# Nanobody recognition of a DUF1934 domain-containing protein

The target is a DUF1934 domain-containing protein from Erysipelotrichaceae.

Target sequence: MKRHVQLIELASNKKTFDKEAEVHAVGKAGLEIIMENPEAAGREIWKIFEDSALIDSLYENSIRMIIRKGHPLRMLIRTEFGDMEMEADLIRYECIHQNHQTRAILEYSIPESDEIIGFELKIL

Starting nanobody, numbered sequentially rather than by an antibody scheme: QLQLVESGGGLVQAGGSMRLSCAASRNIIPYIMGWHRQAPGKQRELVAKILFDRTNYADSVKGRFTISRDNTKNTVYLQMNSLKVEDTAVYYCAAIGGRFSDKYWGQGTQVTVSS

In silico complex, binder last:
Amino acid sequence: MKRHVQLIELASNKKTFDKEAEVHAVGKAGLEIIMENPEAAGREIWKIFEDSALIDSLYENSIRMIIRKGHPLRMLIRTEFGDMEMEADLIRYECIHQNHQTRAILEYSIPESDEIIGFELKIL
Amino acid sequence: QLQLVESGGGLVQAGGSMRLSCAASRNIIPYIMGWHRQAPGKQRELVAKILFDRTNYADSVKGRFTISRDNTKNTVYLQMNSLKVEDTAVYYCAAIGGRFSDKYWGQGTQVTVSS
Repeated sequence: MKRHVQLIELASNKKTFDKEAEVHAVGKAGLEIIMENPEAAGREIWKIFEDSALIDSLYENSIRMIIRKGHPLRMLIRTEFGDMEMEADLIRYECIHQNHQTRAILEYSIPESDEIIGFELKIL
Repeated sequence: QLQLVESGGGLVQAGGSMRLSCAASRNIIPYIMGWHRQAPGKQRELVAKILFDRTNYADSVKGRFTISRDNTKNTVYLQMNSLKVEDTAVYYCAAIGGRFSDKYWGQGTQVTVSS
């Protein structure tokens, strides 16, 4: 089902996606959002649940982010350098359903960096 | 937007050393950072890349060039030793975004190796 989806980088307030995307139900209360990015020859697939999420950024190189409340953020990275796994500090994950709309908020920090990286996904 | 600014280029005698710097306008973790070069009349070529502590080098520079980074300064370095006239080129810093969706390039810095 096509719905209007926005992906916002929180530090800059920049919309990195702002158009229709496929949104599918997954399991009891989960959603799958497929955001095509033909200009970069890739896509992002977000599976969001109440207390967890799985985010695939699929380009020439790829990252899978595994989010579970109360646990470190795990990143599985696949590149020409080979496959790598790292952890980041999960600061915030929320998935909020409010009448016809959904908001998912993710904030994390990588060890060695003081910056907080954050995104908000809106399904309108 | 990520902005990349190269510095450190100039004129150097063959056999000499030079260090290039690339300052990023924001955090570069986890970006794939790299150096490319373009000699007159030639295609731009990869010189070195770094992701975290893992590095790759072009065969023509292995053992002579070292890529490194300082995450506290959002800066990537290229240490060039045992320079040859063939290393003369414009050197460009490049970055592939933390989720790998975007590529960024600096404006370039000229390196000239004289005999």

All structures and binding outcomes here are computed predictions, with no experiment behind them.

## Polar contacts and CDR1

The first nanobody mutant is N27S+R99K. In CDR1, N27 hydrogen-bonds to target S113 and E115; in CDR3, R99 forms a salt bridge with target E44, hydrogen-bonds to S57 and touches F119. The predicted hold is looser than that of the starting design, which remains the reference. The new residues still touch target E115 and F119, but the polar bonds are gone. Serine may be too short, and lysine lacks arginine's spread of hydrogen-bond donors; either could be responsible.

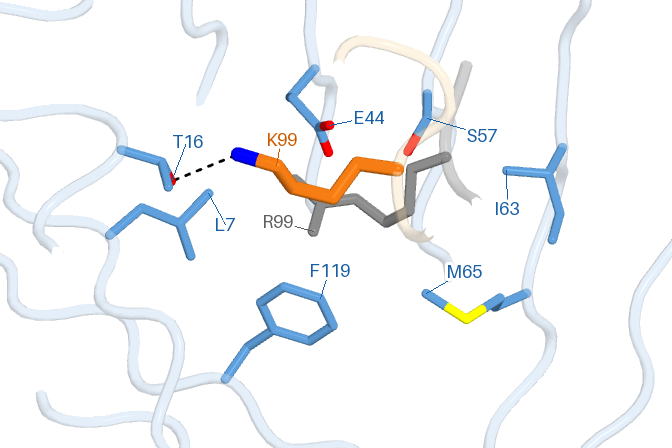
R99K near target E44, S57 and F119, with the old side chain gray, the new one orange and target residues blue. Here and below, any dashes link polar atoms that lie close in one sampled model; the discussion ignores those that don't recur across predictions.

In N56K+I96E, the CDR2 asparagine rests on target F81, while the CDR3 isoleucine has no lasting partner. Predicted affinity hardly moves, and the reference stays. Binder K56 adds a salt bridge and hydrogen bond to target E80, whereas E96 sits near the like charges of target E60 and E80. The effects may cancel, or both may be small.

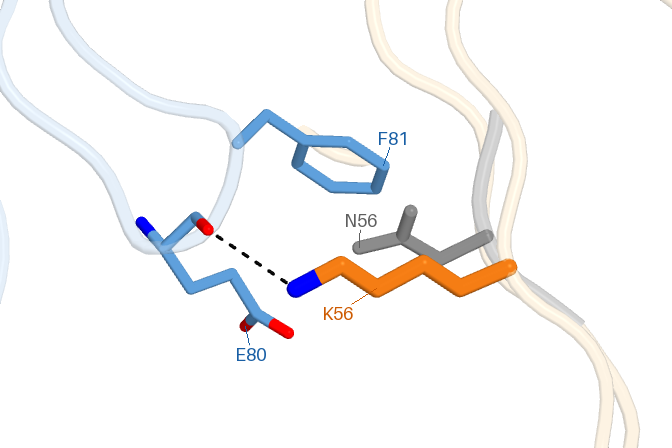
N56K beside target E80 and F81.

P30L+N56K pairs the same lysine with replacement of a CDR1 proline that only grazes target I63 and I110. The computed change in binding is an increase, and this mutant becomes the reference. Binder L30 lies against target M75 and I110, while K56 simply keeps the contact with target F81. Leucine plausibly reaches nonpolar surface that proline leaves uncovered.

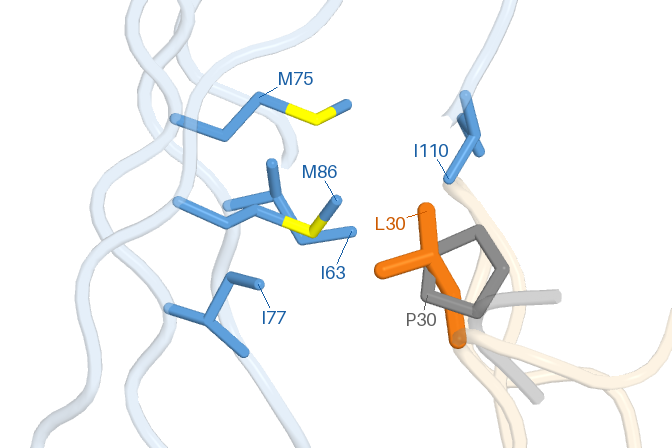
P30L among target I63, M75 and I110.

I96E now comes alone, replacing an isoleucine at the fringe of target E60 and N61. The prediction shows essentially no change from the reference, and the mutation is dropped. Binder E96 again lies near target E60, apparently at little cost. This suggests that N56K also does little, leaving P30L as the likelier source of the preceding gain.

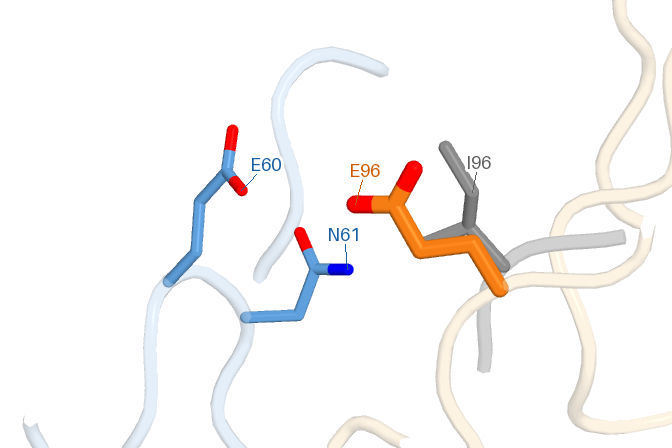
I96E near target E60 and N61.

## The target loops at Y59 and F81

K49T+S101F replaces a CDR2 lysine that pairs with target E80 and touches F81, and a CDR3 serine that touches target Y59 and hydrogen-bonds to the N61 backbone. This mutant is modelled to bind more weakly than the reference and is set aside. Binder T49 loses the salt bridge, and F101 meets target N61, S62 and I63. The pose shifts, and binder N27 loses its hydrogen bonds. The missing charge, the added bulk or both may be at fault.

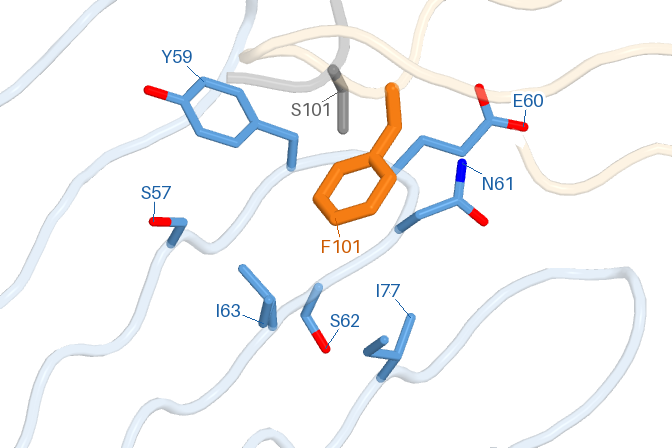
S101F with target Y59, N61, S62 and I63.

In I32M+G97T, the CDR1 isoleucine contacts target T79 and F81, and the CDR3 glycine skims target N61. The pair is expected to weaken binding and is not kept. Binder M32 retains only target F81, and T97 finds no steady partner. Both add length or bulk without adding contact, which may disturb the fit nearby.

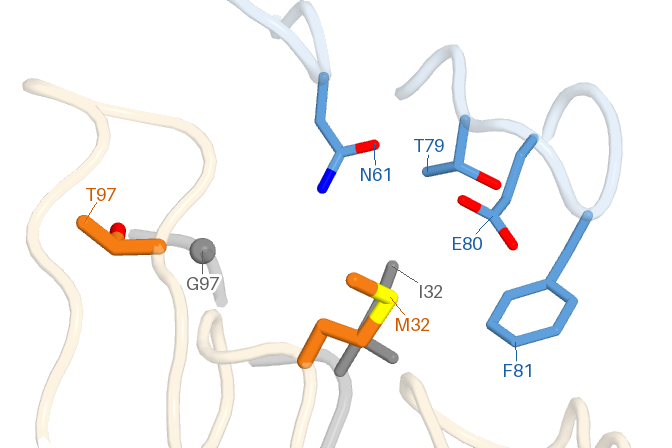
I32M+G97T near target N61, T79 and F81.

F52L+S101Y shrinks a CDR2 residue lying on target I77, M84 and M86, and again replaces the serine beside target Y59 and N61. The predicted hold is tighter, making this the reference. Binder L52 keeps only target M84, while Y101 lies along target Y59, E60 and N61 and hydrogen-bonds to E60. A ring bearing a hydroxyl seems suited to this aromatic and acidic loop, although the pair alone cannot assign credit.

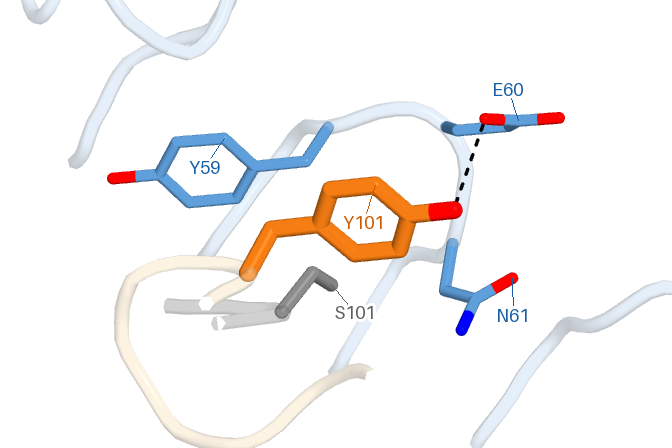
S101Y beside target Y59, E60 and N61.

F100Y+Y101L alters adjacent CDR3 rings: the phenylalanine contacts target L7, T16 and E44, and the tyrosine covers target Y59 through N61. Predicted affinity falls sharply, and the reference stands. The complex cannot be modelled reliably, so there are no new contacts to explain the loss or divide it between the mutations.

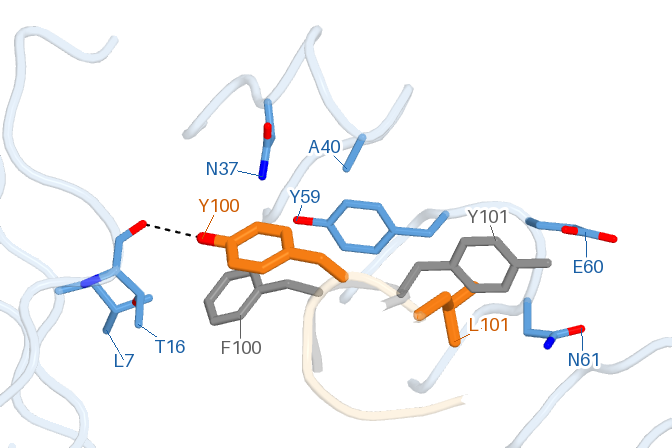
F100Y+Y101L with target L7, T16, Y59 and E60.

## The target's nonpolar strands

In I29M+L51Q, the CDR1 isoleucine meets target M86 and I110, and the CDR2 leucine sits among target T79, F81 and M84. The computed change in binding is a large decrease, so neither is retained. Both new residues keep these partners, and Q51 adds a hydrogen bond to target N61. The contacts hardly explain so large a loss; burying a polar amide, or trading a branched side chain for a flexible one, may be costly.

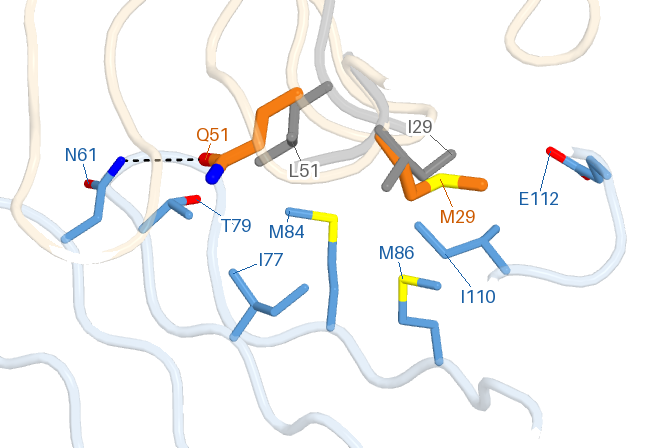
I29M+L51Q among target N61, T79, M84, M86 and I110.

G98L adds a side chain in CDR3, where glycine only brushes target I63. It is a predicted improvement on the reference and takes its place. Binder L98 reaches target N61 and I77, probably filling space left empty by glycine. Elsewhere, binder L52 gains target M86, and binder Y101 exchanges target N61 for A40.

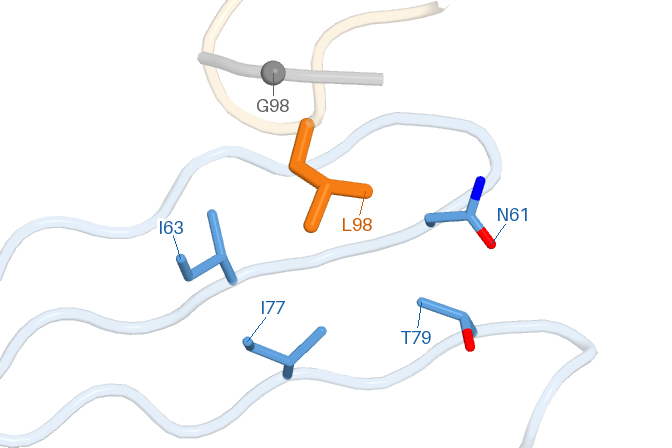
G98L among target N61, I63, I77 and T79.

L52F restores the CDR2 ring where leucine touches target M84 and M86. This mutant is modelled to bind about as strongly as the reference, so leucine stays. Binder F52 also reaches target I77, without evident benefit. The position seems to accept either nonpolar residue, which points to S101Y as the source of the earlier paired gain.

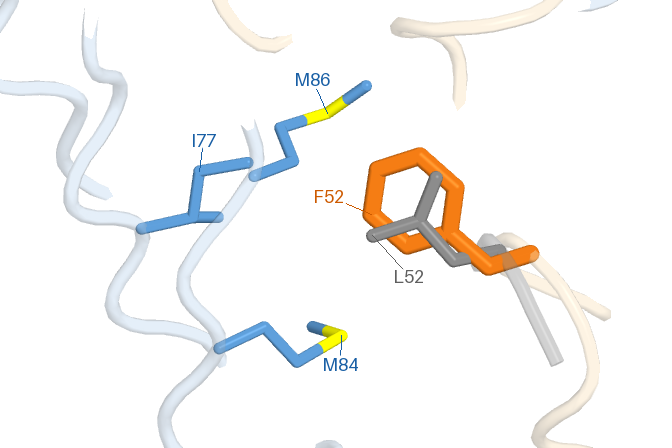
L52F against target I77, M84 and M86.

L98F+R99S replaces the leucine on target N61 and I77, and the arginine that bonds to target E44 and S57 and touches M65. It is expected to weaken binding, and the reference is unchanged. Binder F98 extends to target I63 and T79, but S99 scarcely reaches target E44 or S57. Losing arginine's polar bonds is a plausible cause, consistent with the mutant carrying R99K, though neither isolates this position.

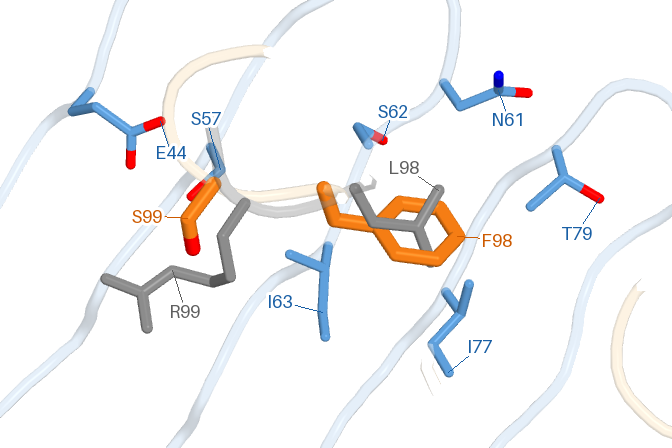
L98F+R99S with target E44, S57, N61, I63 and I77.

## Around target E80 and F81

In R54Y+T55V, the CDR2 arginine lies on target F81 and M84 and hydrogen-bonds to the backbone of F81 and D83; the threonine only grazes target F81. The predicted hold is looser, and the pair is discarded. Binder Y54 preserves the packing without the hydrogen bonds, while V55 remains peripheral. The likely cost is the loss of arginine's grip on the target backbone.

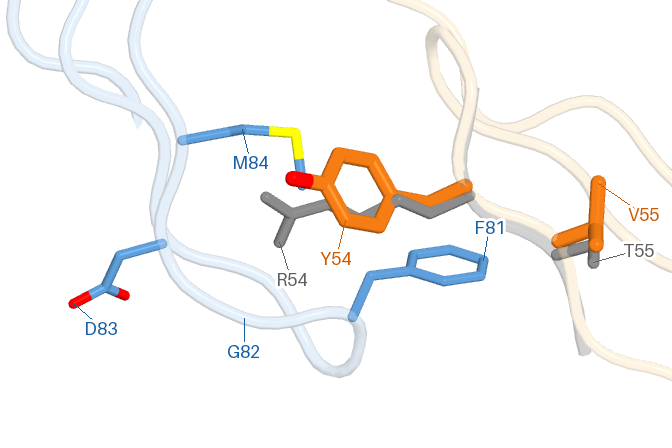
R54Y+T55V beside target F81, G82, D83 and M84.

I32H changes only the CDR1 isoleucine resting on target F81. Predicted affinity moves downward, so isoleucine stays. Binder H32 still touches that ring, but binder K56 loses its hydrogen bond to the target E80 backbone. An aliphatic, branched side chain may fit here better than a polar ring.

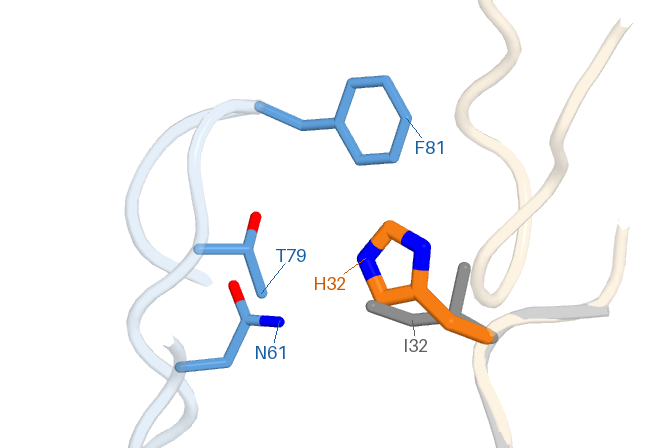
I32H near target N61, T79 and F81.

K56D+Y101W replaces a lysine now bonded to target E80 and lying on F81, and a tyrosine that contacts target A40 and Y59 and hydrogen-bonds to E60. The computed change in binding is a decrease, and neither is carried forward. Binder D56 loses the bonds to target E80, while W101 adds contact with target N61 but lacks the hydrogen bond. Charge reversal beside a glutamate and loss of the hydroxyl could each contribute.

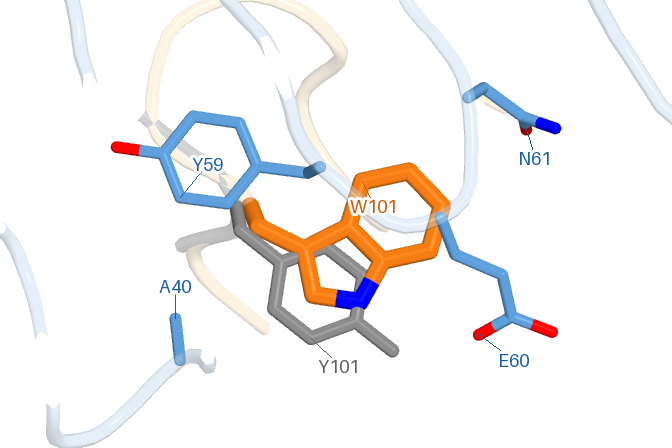
Y101W with target A40, Y59, E60 and N61.

R26H+I32Y changes the CDR1 arginine paired with target E9 and the isoleucine on target F81. The prediction is a large regression from the reference, which stands. Binder H26 loses the salt bridge. Binder Y32 contacts target N61, E80 and F81 and hydrogen-bonds to N61, yet binder R54 and K56 lose bonds to the target backbone. The larger ring may displace its neighbours, though its share cannot be separated from that of R26H.

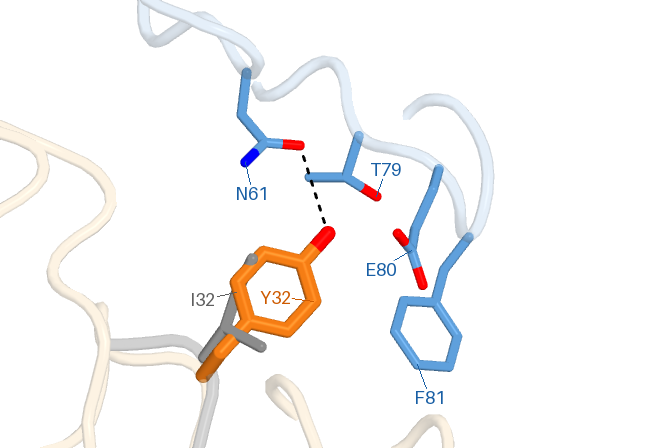
I32Y among target N61, T79, E80 and F81.

## The whole interface

The best design carries P30L+F52L+N56K+G98L+S101Y and is predicted to bind far better than the starting nanobody.

Final sequence: QLQLVESGGGLVQAGGSMRLSCAASRNIILYIMGWHRQAPGKQRELVAKILLDRTKYADSVKGRFTISRDNTKNTVYLQMNSLKVEDTAVYYCAAIGLRFYDKYWGQGTQVTVSS

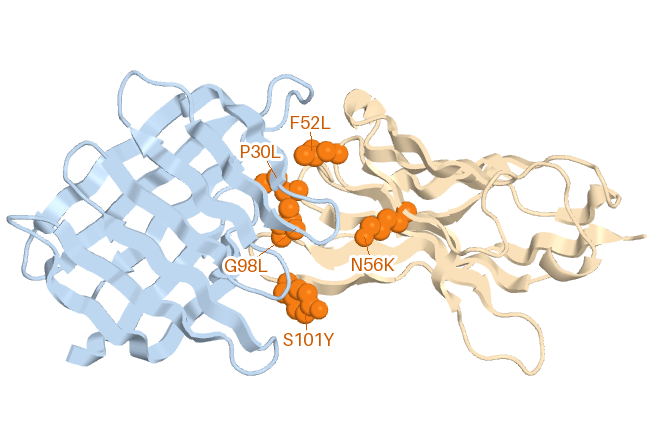
The final complex, with the target pale blue, the binder pale orange and side chains that differ from the start as orange spheres.

The predictions favor nonpolar coverage of the target's strands: leucine at binder position 30 against target I63 and M75, and at binder position 98 against target I77. Binder position 52 accepts leucine or phenylalanine, while 101 appears best served by tyrosine, which both packs and hydrogen-bonds to target E60. Binder position 32 favors isoleucine beside target F81; every mutant replacing it fares worse.

Paired mutations, less decisively, support keeping binder I29, L51 and F100 for packing. They also support basic side chains at the polar sites: binder R26 facing target E9, R99 facing target E44 and S57, K49 and perhaps K56 facing target E80, and R54 on the target backbone. The changes to avoid are those that remove these polar bonds, put polar groups into nonpolar contacts, or crowd target F81. Added contact alone does not ensure stronger predicted binding.